Designing a minibinder against an acyl-CoA thioesterase

The target, an acyl-CoA thioesterase or possibly one domain of it: MKRTQLKPEFIASIWTTEQDCLLIENSLLSIEELTQLLPFSEEEIQVRKAILGLVRRQRQMNRI

The starting binder: SSSESILKPLMIILYRMLRWVAKQLEKKGLSPKKIAKKLKEMKKEFYEDFLILAFENSGKDPDGISKEEIKELEKILDKVFNKVFKEIASQ

Predicted starting complex, target first:
Amino acid sequence: MKRTQLKPEFIASIWTTEQDCLLIENSLLSIEELTQLLPFSEEEIQVRKAILGLVRRQRQMNRI
Amino acid sequence: SSSESILKPLMIILYRMLRWVAKQLEKKGLSPKKIAKKLKEMKKEFYEDFLILAFENSGKDPDGISKEEIKELEKILDKVFNKVFKEIASQ
């Protein structure tokens, strides 16, 4: 009946334009490297990549 | 204006995204002409992602988005694409 598993929700974080640009231009770095570059958790970074459409763009480029 | 404060960050983000994508395509060996062609193919998906981002950042009711507002945003995003196309053509 009930699923008691707690799932992470969309983690709210506030990104500046500069931070978004850093993520975009460094999006191929490992998640460990990105957490050293940006003041965000791994989860916050993955959510922001999705919001910015970086995951979608990488998939499109991989089809070439 | 409040419109400008929302749109300027989106223009900057899109510009950097397009440059980053173009750089990755160049690394894959595509010529400038092929890079421009590929970016044109991606254009609709970019607009969809950036429309969603714009409305989330604006705080507007999703049902309250007018056709005029969508067209204005698309016109501004077109300016960014055209700037990148000119830069690619100069290579």

The target's site is mostly helical. It offers a hydrophobic patch (Ile24, Leu28, Leu52, Leu54, Met61), with acidic Asp20 and Glu25 facing the binder's first helix and basic Arg56 and Arg57 facing its second. All structures and binding changes here are computed predictions, not observations. Each step edits the incumbent, the best design so far. Residues belong to the binder unless assigned to the target.

Step 1 makes Trp20Val, Leu30Met, Glu45Tyr and Asp49Trp. Trp20 covers much of the hydrophobic patch, Leu30 grazes target Ile64, Glu45 rests on target Arg56, and Asp49 forms salt bridges with target Arg56 and Arg57. Predicted affinity falls sharply. Val20 no longer reaches target Leu28, Leu54 or Met61, and Trp49 turns to target Leu52. Lost packing and lost charge pairing may both contribute.

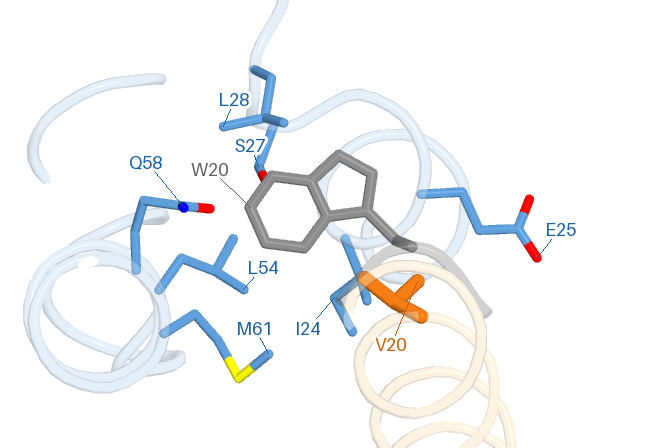
Trp20Val near target Ile24, Leu28, Leu54 and Met61, with the old side chain gray, the new one orange and target residues blue. Dashes in these pictures mark polar contacts in a single prediction; a bond that most other predictions lack is treated as absent in the text.

Step 2 makes Glu45Asp, Phe50Met and Lys60Asp. Only Glu45 has a steady contact, with target Arg56. The predicted consequence for complex formation is a gain. Asp45 hydrogen-bonds to target Gln60, Met50 brushes target Leu52, and Asp60 stays clear. The new bond may help, as may a more negative charge opposite a basic surface. All three edits enter the incumbent.

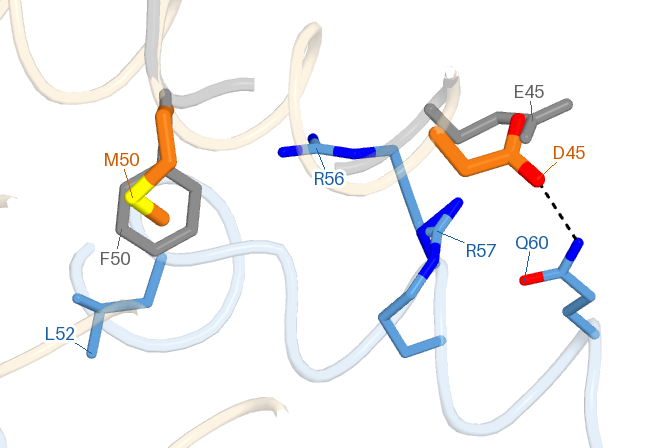
Glu45Asp and Phe50Met with target Leu52, Arg56 and Gln60.

Step 3 makes Pro9Gly, Ile13Leu, Gln24Glu and Phe46Lys. On the target, Pro9 grazes Thr17, Ile13 meets Asp20 and Leu52, Gln24 meets Met61, and Phe46 meets Arg57. Relative to the incumbent, these edits seem to strongly disfavor complex formation. No reliable pose emerges, so explanations are tentative: glycine could loosen the helix, and lysine could repel target Arg57.

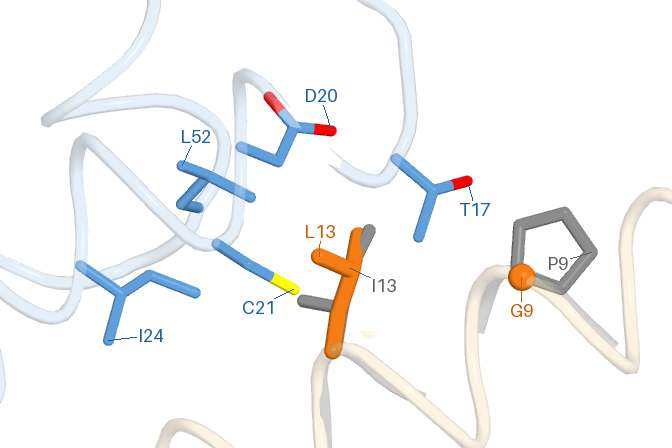
Ile13Leu and Pro9Gly laid onto the incumbent's pose, near target Thr17, Asp20 and Leu52.

Step 4 makes Ile12Val, Ile13Leu, Val21Leu and Ile52Asn. The old residues touch target Thr17, Asp20 and Leu52, Arg57 and Met61, and (lightly) Ile51 and Arg56, respectively. This binder is predicted to underperform the incumbent badly. Val12 and Leu21 keep those partners, but Leu13 trades target Leu52 for Thr17 and Asn52 loses contact. Thinner hydrophobic packing may be responsible.

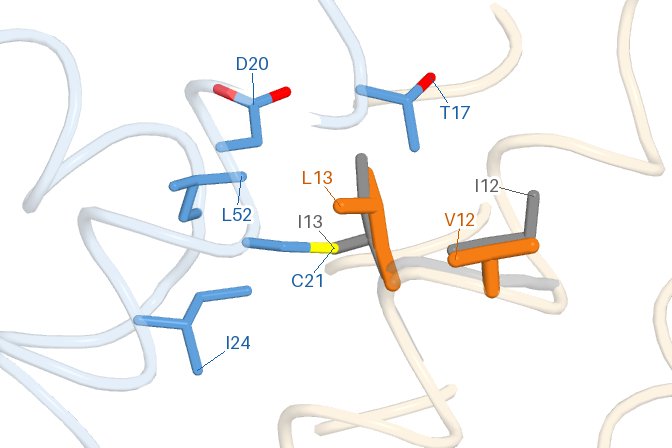
Ile13Leu and Ile12Val with target Thr17, Asp20 and Leu52.

Step 5 makes Pro9Tyr, Ile13His, Trp20Asn and Val21Ile. Pro9 and Ile13 lie by target Thr17 and Asp20, Val21 by target Arg57 and Met61, and Trp20 adds hydrogen bonds to target Ser27 and the Ile24 backbone to its broad packing. Modelling suggests essentially unchanged binding. Asn20 retains those bonds, while Tyr9 bonds to target Asp20 and His13 to the target's Leu52 backbone. These polar contacts may offset the loss of the large ring.

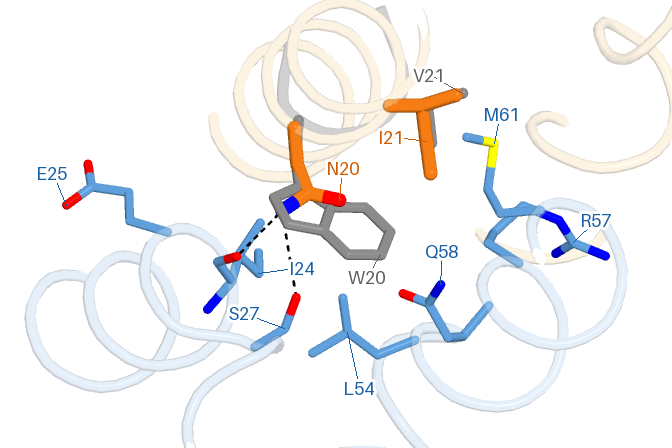
Trp20Asn and Val21Ile with target Ile24, Ser27, Arg57 and Met61.

Step 6 makes Arg16Val, Gln24Glu and Asp49Phe. Arg16 pairs with target Glu25, Gln24 rests on target Met61, and Asp49 pairs with target Arg56 and Arg57. The variant shows a large loss in predicted affinity. Val16 and Phe49 still pack against the target but cannot form salt bridges, a likely cost that a new one from Asp45 to target Arg56 does not cover.

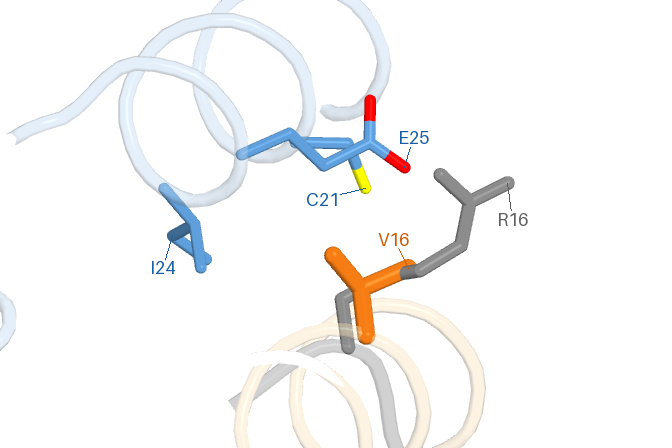
Arg16Val with target Cys21, Ile24 and Glu25.

Step 7 makes Met17Val, Val21Ile, Ile52Val and Leu53Ile. On the target, Met17 touches Ile24 and Leu54, Val21 touches Arg57 and Met61, Ile52 skims Ile51 and Arg56, and Leu53 touches Leu52. The computed effect on complex formation is negligible. Val17 gives up target Leu54, but most packing survives, probably because each replacement is still aliphatic.

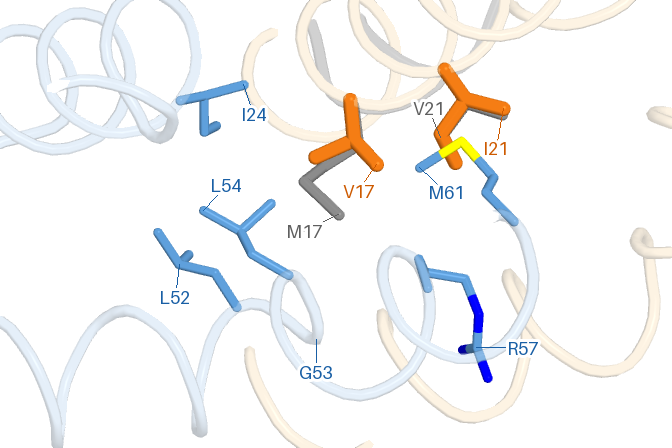
Met17Val and Val21Ile with target Ile24, Leu54, Arg57 and Met61.

Step 8 makes Gln24Trp, Lys38Leu, Phe46Trp and Met50Ser, replacing residues that meet target Met61, Ile64, Arg57 and, faintly, Leu52. In the model, complex formation is strongly disfavored. Trp24 extends to target Leu28 and Gln58, while Ser50 loses contact and Trp20 leaves target Gln58. The added rings may crowd their neighbors, so a wider footprint need not mean a better fit.

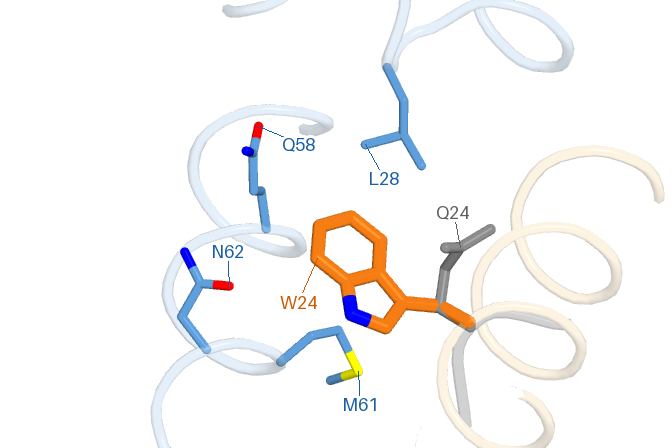
Gln24Trp with target Leu28, Gln58 and Met61.

Step 9 makes Ile12Asn, Ile13Tyr, Met17Val and Glu56Val. The isoleucines contact target Thr17, Asp20 and Leu52, Met17 contacts target Ile24 and Leu54, and Glu56 contacts target Ile51. The binder is expected to roughly match the incumbent. Tyr13 packs against target Ile24 and Leu52 and, like His13, bonds to the latter's backbone, perhaps making up for Val17's faint contacts.

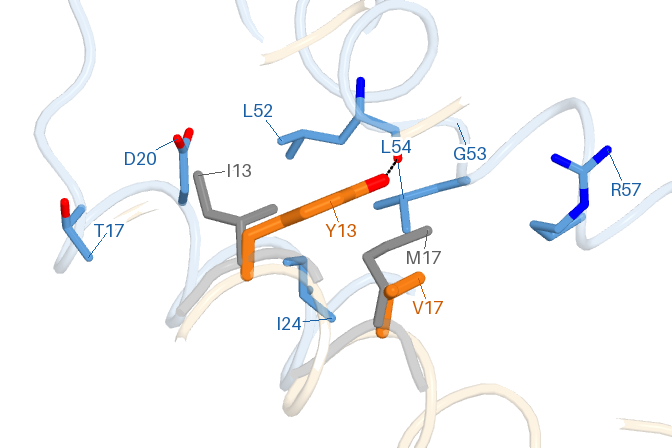
Ile13Tyr and Met17Val with target Ile24, Leu52 and Leu54.

Step 10 makes Gln24Lys, Leu25Met and Asp49Arg. Gln24 and Leu25 both lean on target Met61, and Asp49 pairs with target Arg56 and Arg57. Modelling suggests poorer binding. Lys24 makes only glancing contact, and Met25 adds target Ile64. Arg49 bonds to the backbone of target Ala50 and Ile51, apparently a poor exchange for the salt bridges.

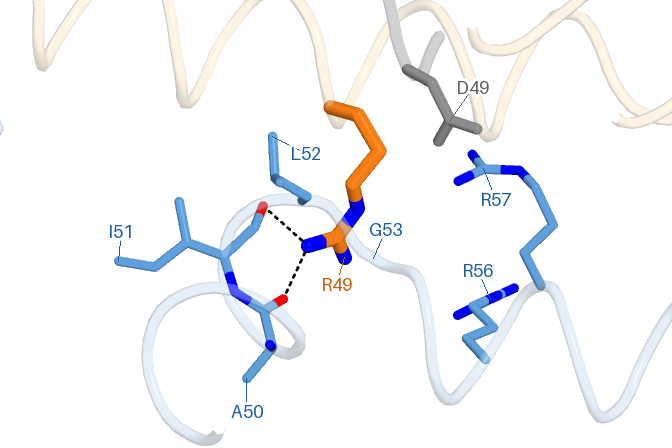
Asp49Arg with target Ala50, Ile51, Arg56 and Arg57.

Step 11 makes Leu25Phe, Phe46Ile and Asp49Arg. Leu25 sits on target Met61, Phe46 on target Arg57, and Asp49 again holds the target's arginine pair. Predicted affinity drops steeply. Phe25 keeps its partner, Ile46 scarcely reaches its own, and Arg49 lies close to target Arg56. Repulsion where there was attraction is a plausible cause.

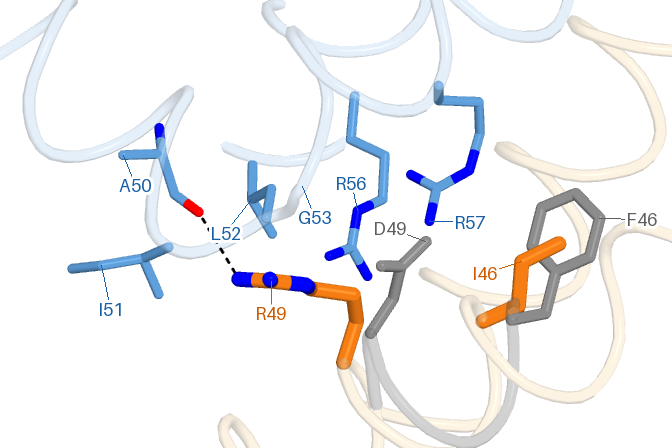
Asp49Arg and Phe46Ile with target Leu52, Arg56 and Arg57.

Step 12 makes Phe46Leu, Met50Glu and Ile52Val. Phe46 lies against target Arg57, while Met50 and Ile52 lightly touch the target around Ile51 and Leu52. The predicted consequence is a loss in complex formation. Leu46 keeps its contact, but Glu50 has none, and Trp20 loses its bond to target Ser27. As with Ser50, a polar side chain may be ill suited beside target Leu52.

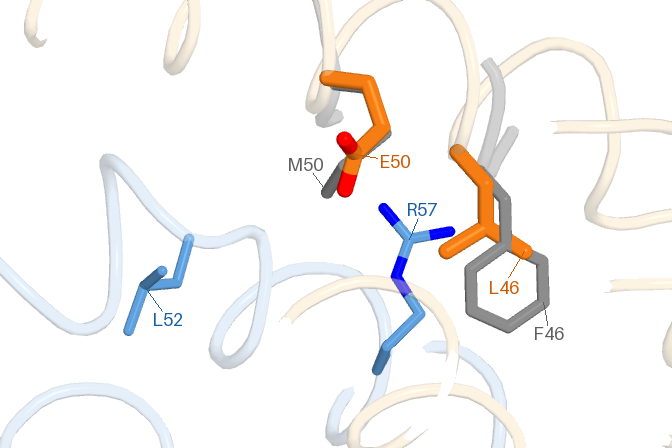
Phe46Leu and Met50Glu with target Leu52 and Arg57.

Step 13 makes Gln24Leu, Phe46Ile and Glu56Tyr, at residues resting on target Met61, Arg57 and Ile51, respectively. Relative to the incumbent, the model disfavors this complex. All three contacts persist, and Leu24 adds target Leu28. Ile13, Arg16 and Trp20 each shed some packing, but the contacts offer no clear explanation.

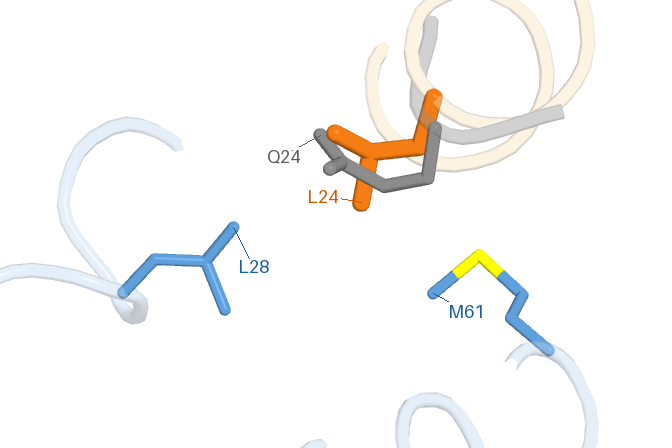
Gln24Leu with target Leu28 and Met61.

Step 14 makes Arg16Phe, Met17Gln and Asp45Glu. Arg16 pairs with target Glu25, Met17 packs on target Ile24 and Leu54, and Asp45 bonds to target Gln60. The binder is predicted to be on a par with the incumbent. Phe16 lies across target Cys21, Ile24 and Glu25, and Gln17 bonds to target Arg57 and the Leu52 backbone. Glu45 keeps its bond and pairs with target Arg56. These additions may balance the salt bridge lost at position 16.

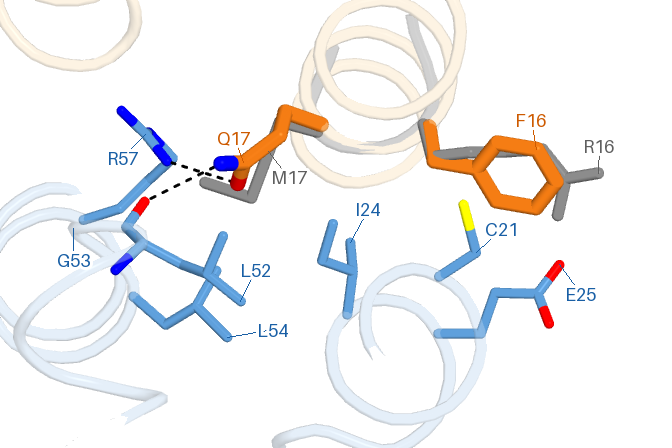
Met17Gln and Arg16Phe with target Ile24, Glu25, Leu52 and Arg57.

Step 15 makes Pro9Gly, Ile13Met, Leu25Met and Lys28Arg. Pro9 skims target Thr17, Ile13 touches target Asp20 and Leu52, and Leu25 and Lys28 hold target Met61. Modelling points to much poorer binding. Arg28 preserves lysine's contacts, but Met13 moves from target Asp20 to Ile24, and Met25 from target Met61 to Ile64. These shifts, or a helix made more flexible by glycine, could be the cause.

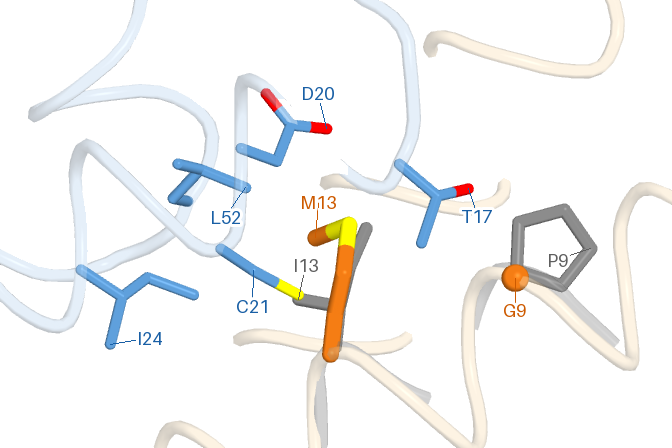
Ile13Met and Pro9Gly with target Thr17, Asp20, Ile24 and Leu52.

Step 16 makes Ile13Thr, Leu25Lys, Lys28Arg and Ile52Ser. Ile13 meets target Asp20 and Leu52, Leu25 and Lys28 meet target Met61, and Ile52 grazes target Ile51 and Arg56. The loss in predicted affinity is large, and the model cannot place the binder with confidence. Turning three hydrophobic residues polar might weaken either the interface or the binder's own fold.

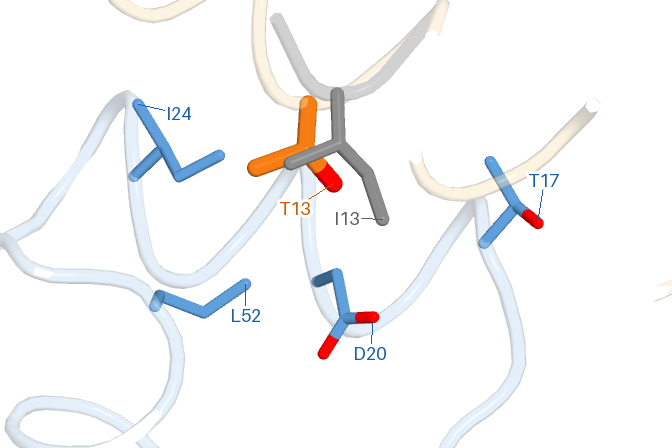
Ile13Thr laid onto the incumbent's pose, near target Asp20 and Leu52.

Step 17 makes Ile12Val, Val21Asn and Phe46Thr. Ile12 touches target Thr17, Val21 and Phe46 flank target Arg57, and Val21 also reaches target Met61. Little difference in complex formation is predicted. Asn21 and Thr46 both hydrogen-bond to target Arg57 while still packing against it. Arginine has a nonpolar stem and a polar tip, which may be why either chemistry can serve.

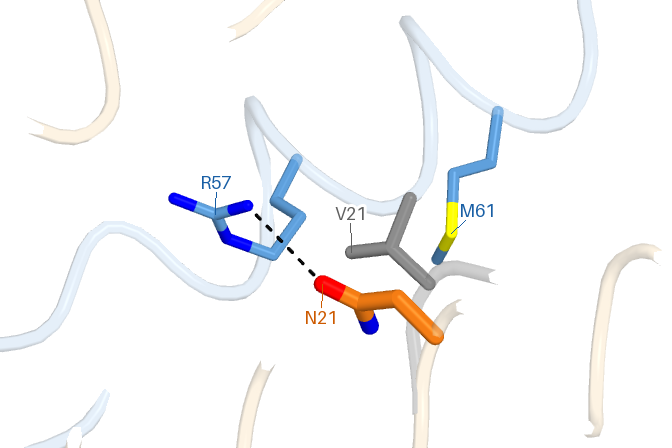
Val21Asn with target Arg57 and Met61.

Step 18 makes Gln24Trp, Met42Thr and Asp49Thr, replacing residues that engage target Met61, Gln60 and the Arg56–Arg57 pair, respectively. The edits seem to disfavor the modelled complex. Trp24 spreads to target Gln58 and Asn62, and Thr42 moves to target Met61. Thr49 hydrogen-bonds to target Arg57, but a neutral hydroxyl is probably a weak substitute for a carboxylate.

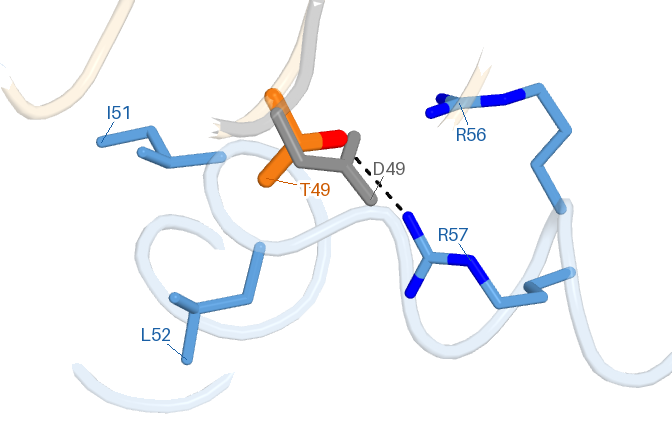
Asp49Thr with target Leu52, Arg56 and Arg57, the old binder laid onto the new pose.

Step 19 makes Met11Arg, Phe46Ile, Asp49Glu and Asn57Lys. Met11 has no steady contact, Phe46 lies on target Arg57, Asp49 pairs with target Arg56 and Arg57, and Asn57 grazes target Arg48. This binder is predicted to outbind the incumbent, and all four edits are kept. The longer Glu49 retains the salt bridges and adds packing on target Gly53, a plausible but unisolated source of the gain. Ile46 stays on target Arg57, Arg11 stays clear, and Lys57 sits near the like-charged target Arg48.

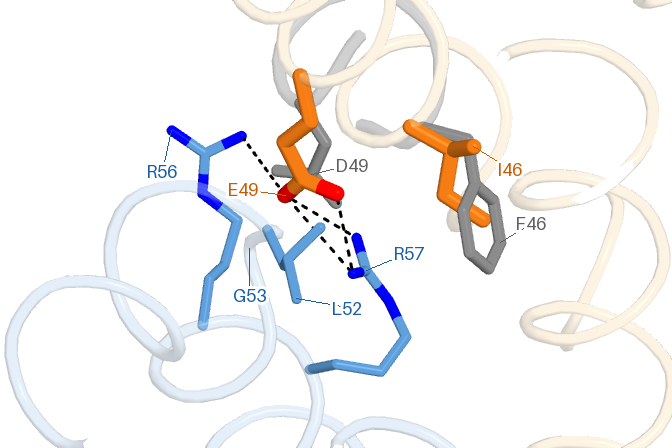
Asp49Glu and Phe46Ile with target Gly53, Arg56 and Arg57.

The best design overall combines the edits of steps 2 and 19. It has a confidently modelled interface and is predicted to bind far better than the start: SSSESILKPLRIILYRMLRWVAKQLEKKGLSPKKIAKKLKEMKKDIYEEMLILAFEKSGDDPDGISKEEIKELEKILDKVFNKVFKEIASQ

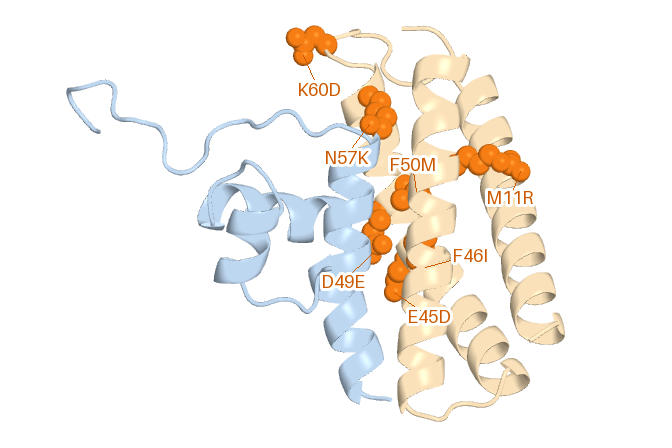
The final complex, target pale blue and binder pale orange, with side chains that differ from the start as orange spheres.

Because edits always come in groups, the lessons are inferences. The predictions most clearly favor acids facing target Arg56 and Arg57. Position 49 calls for Asp or Glu, since every aromatic, basic or neutral replacement accompanies a predicted loss. An acid at 45 and Glu48 complete this cluster, and position 46 can be smaller than phenylalanine.

On the first helix, the predictions favor Trp20 across the hydrophobic patch, supported by Met17 and Val21, with Arg16 opposite target Glu25. Asn20, Gln17, Asn21 and Phe16 appear tolerable in designs that gain hydrogen bonds. Position 13 suits isoleucine, or histidine or tyrosine bonding to the target's Leu52 backbone. Gln24 and Leu25, by target Met61, are best left alone, as every variant altering either is predicted to bind worse. The predictions also discourage glycine at 9, valine at 16 or 20, and polar residues at 50 and 52.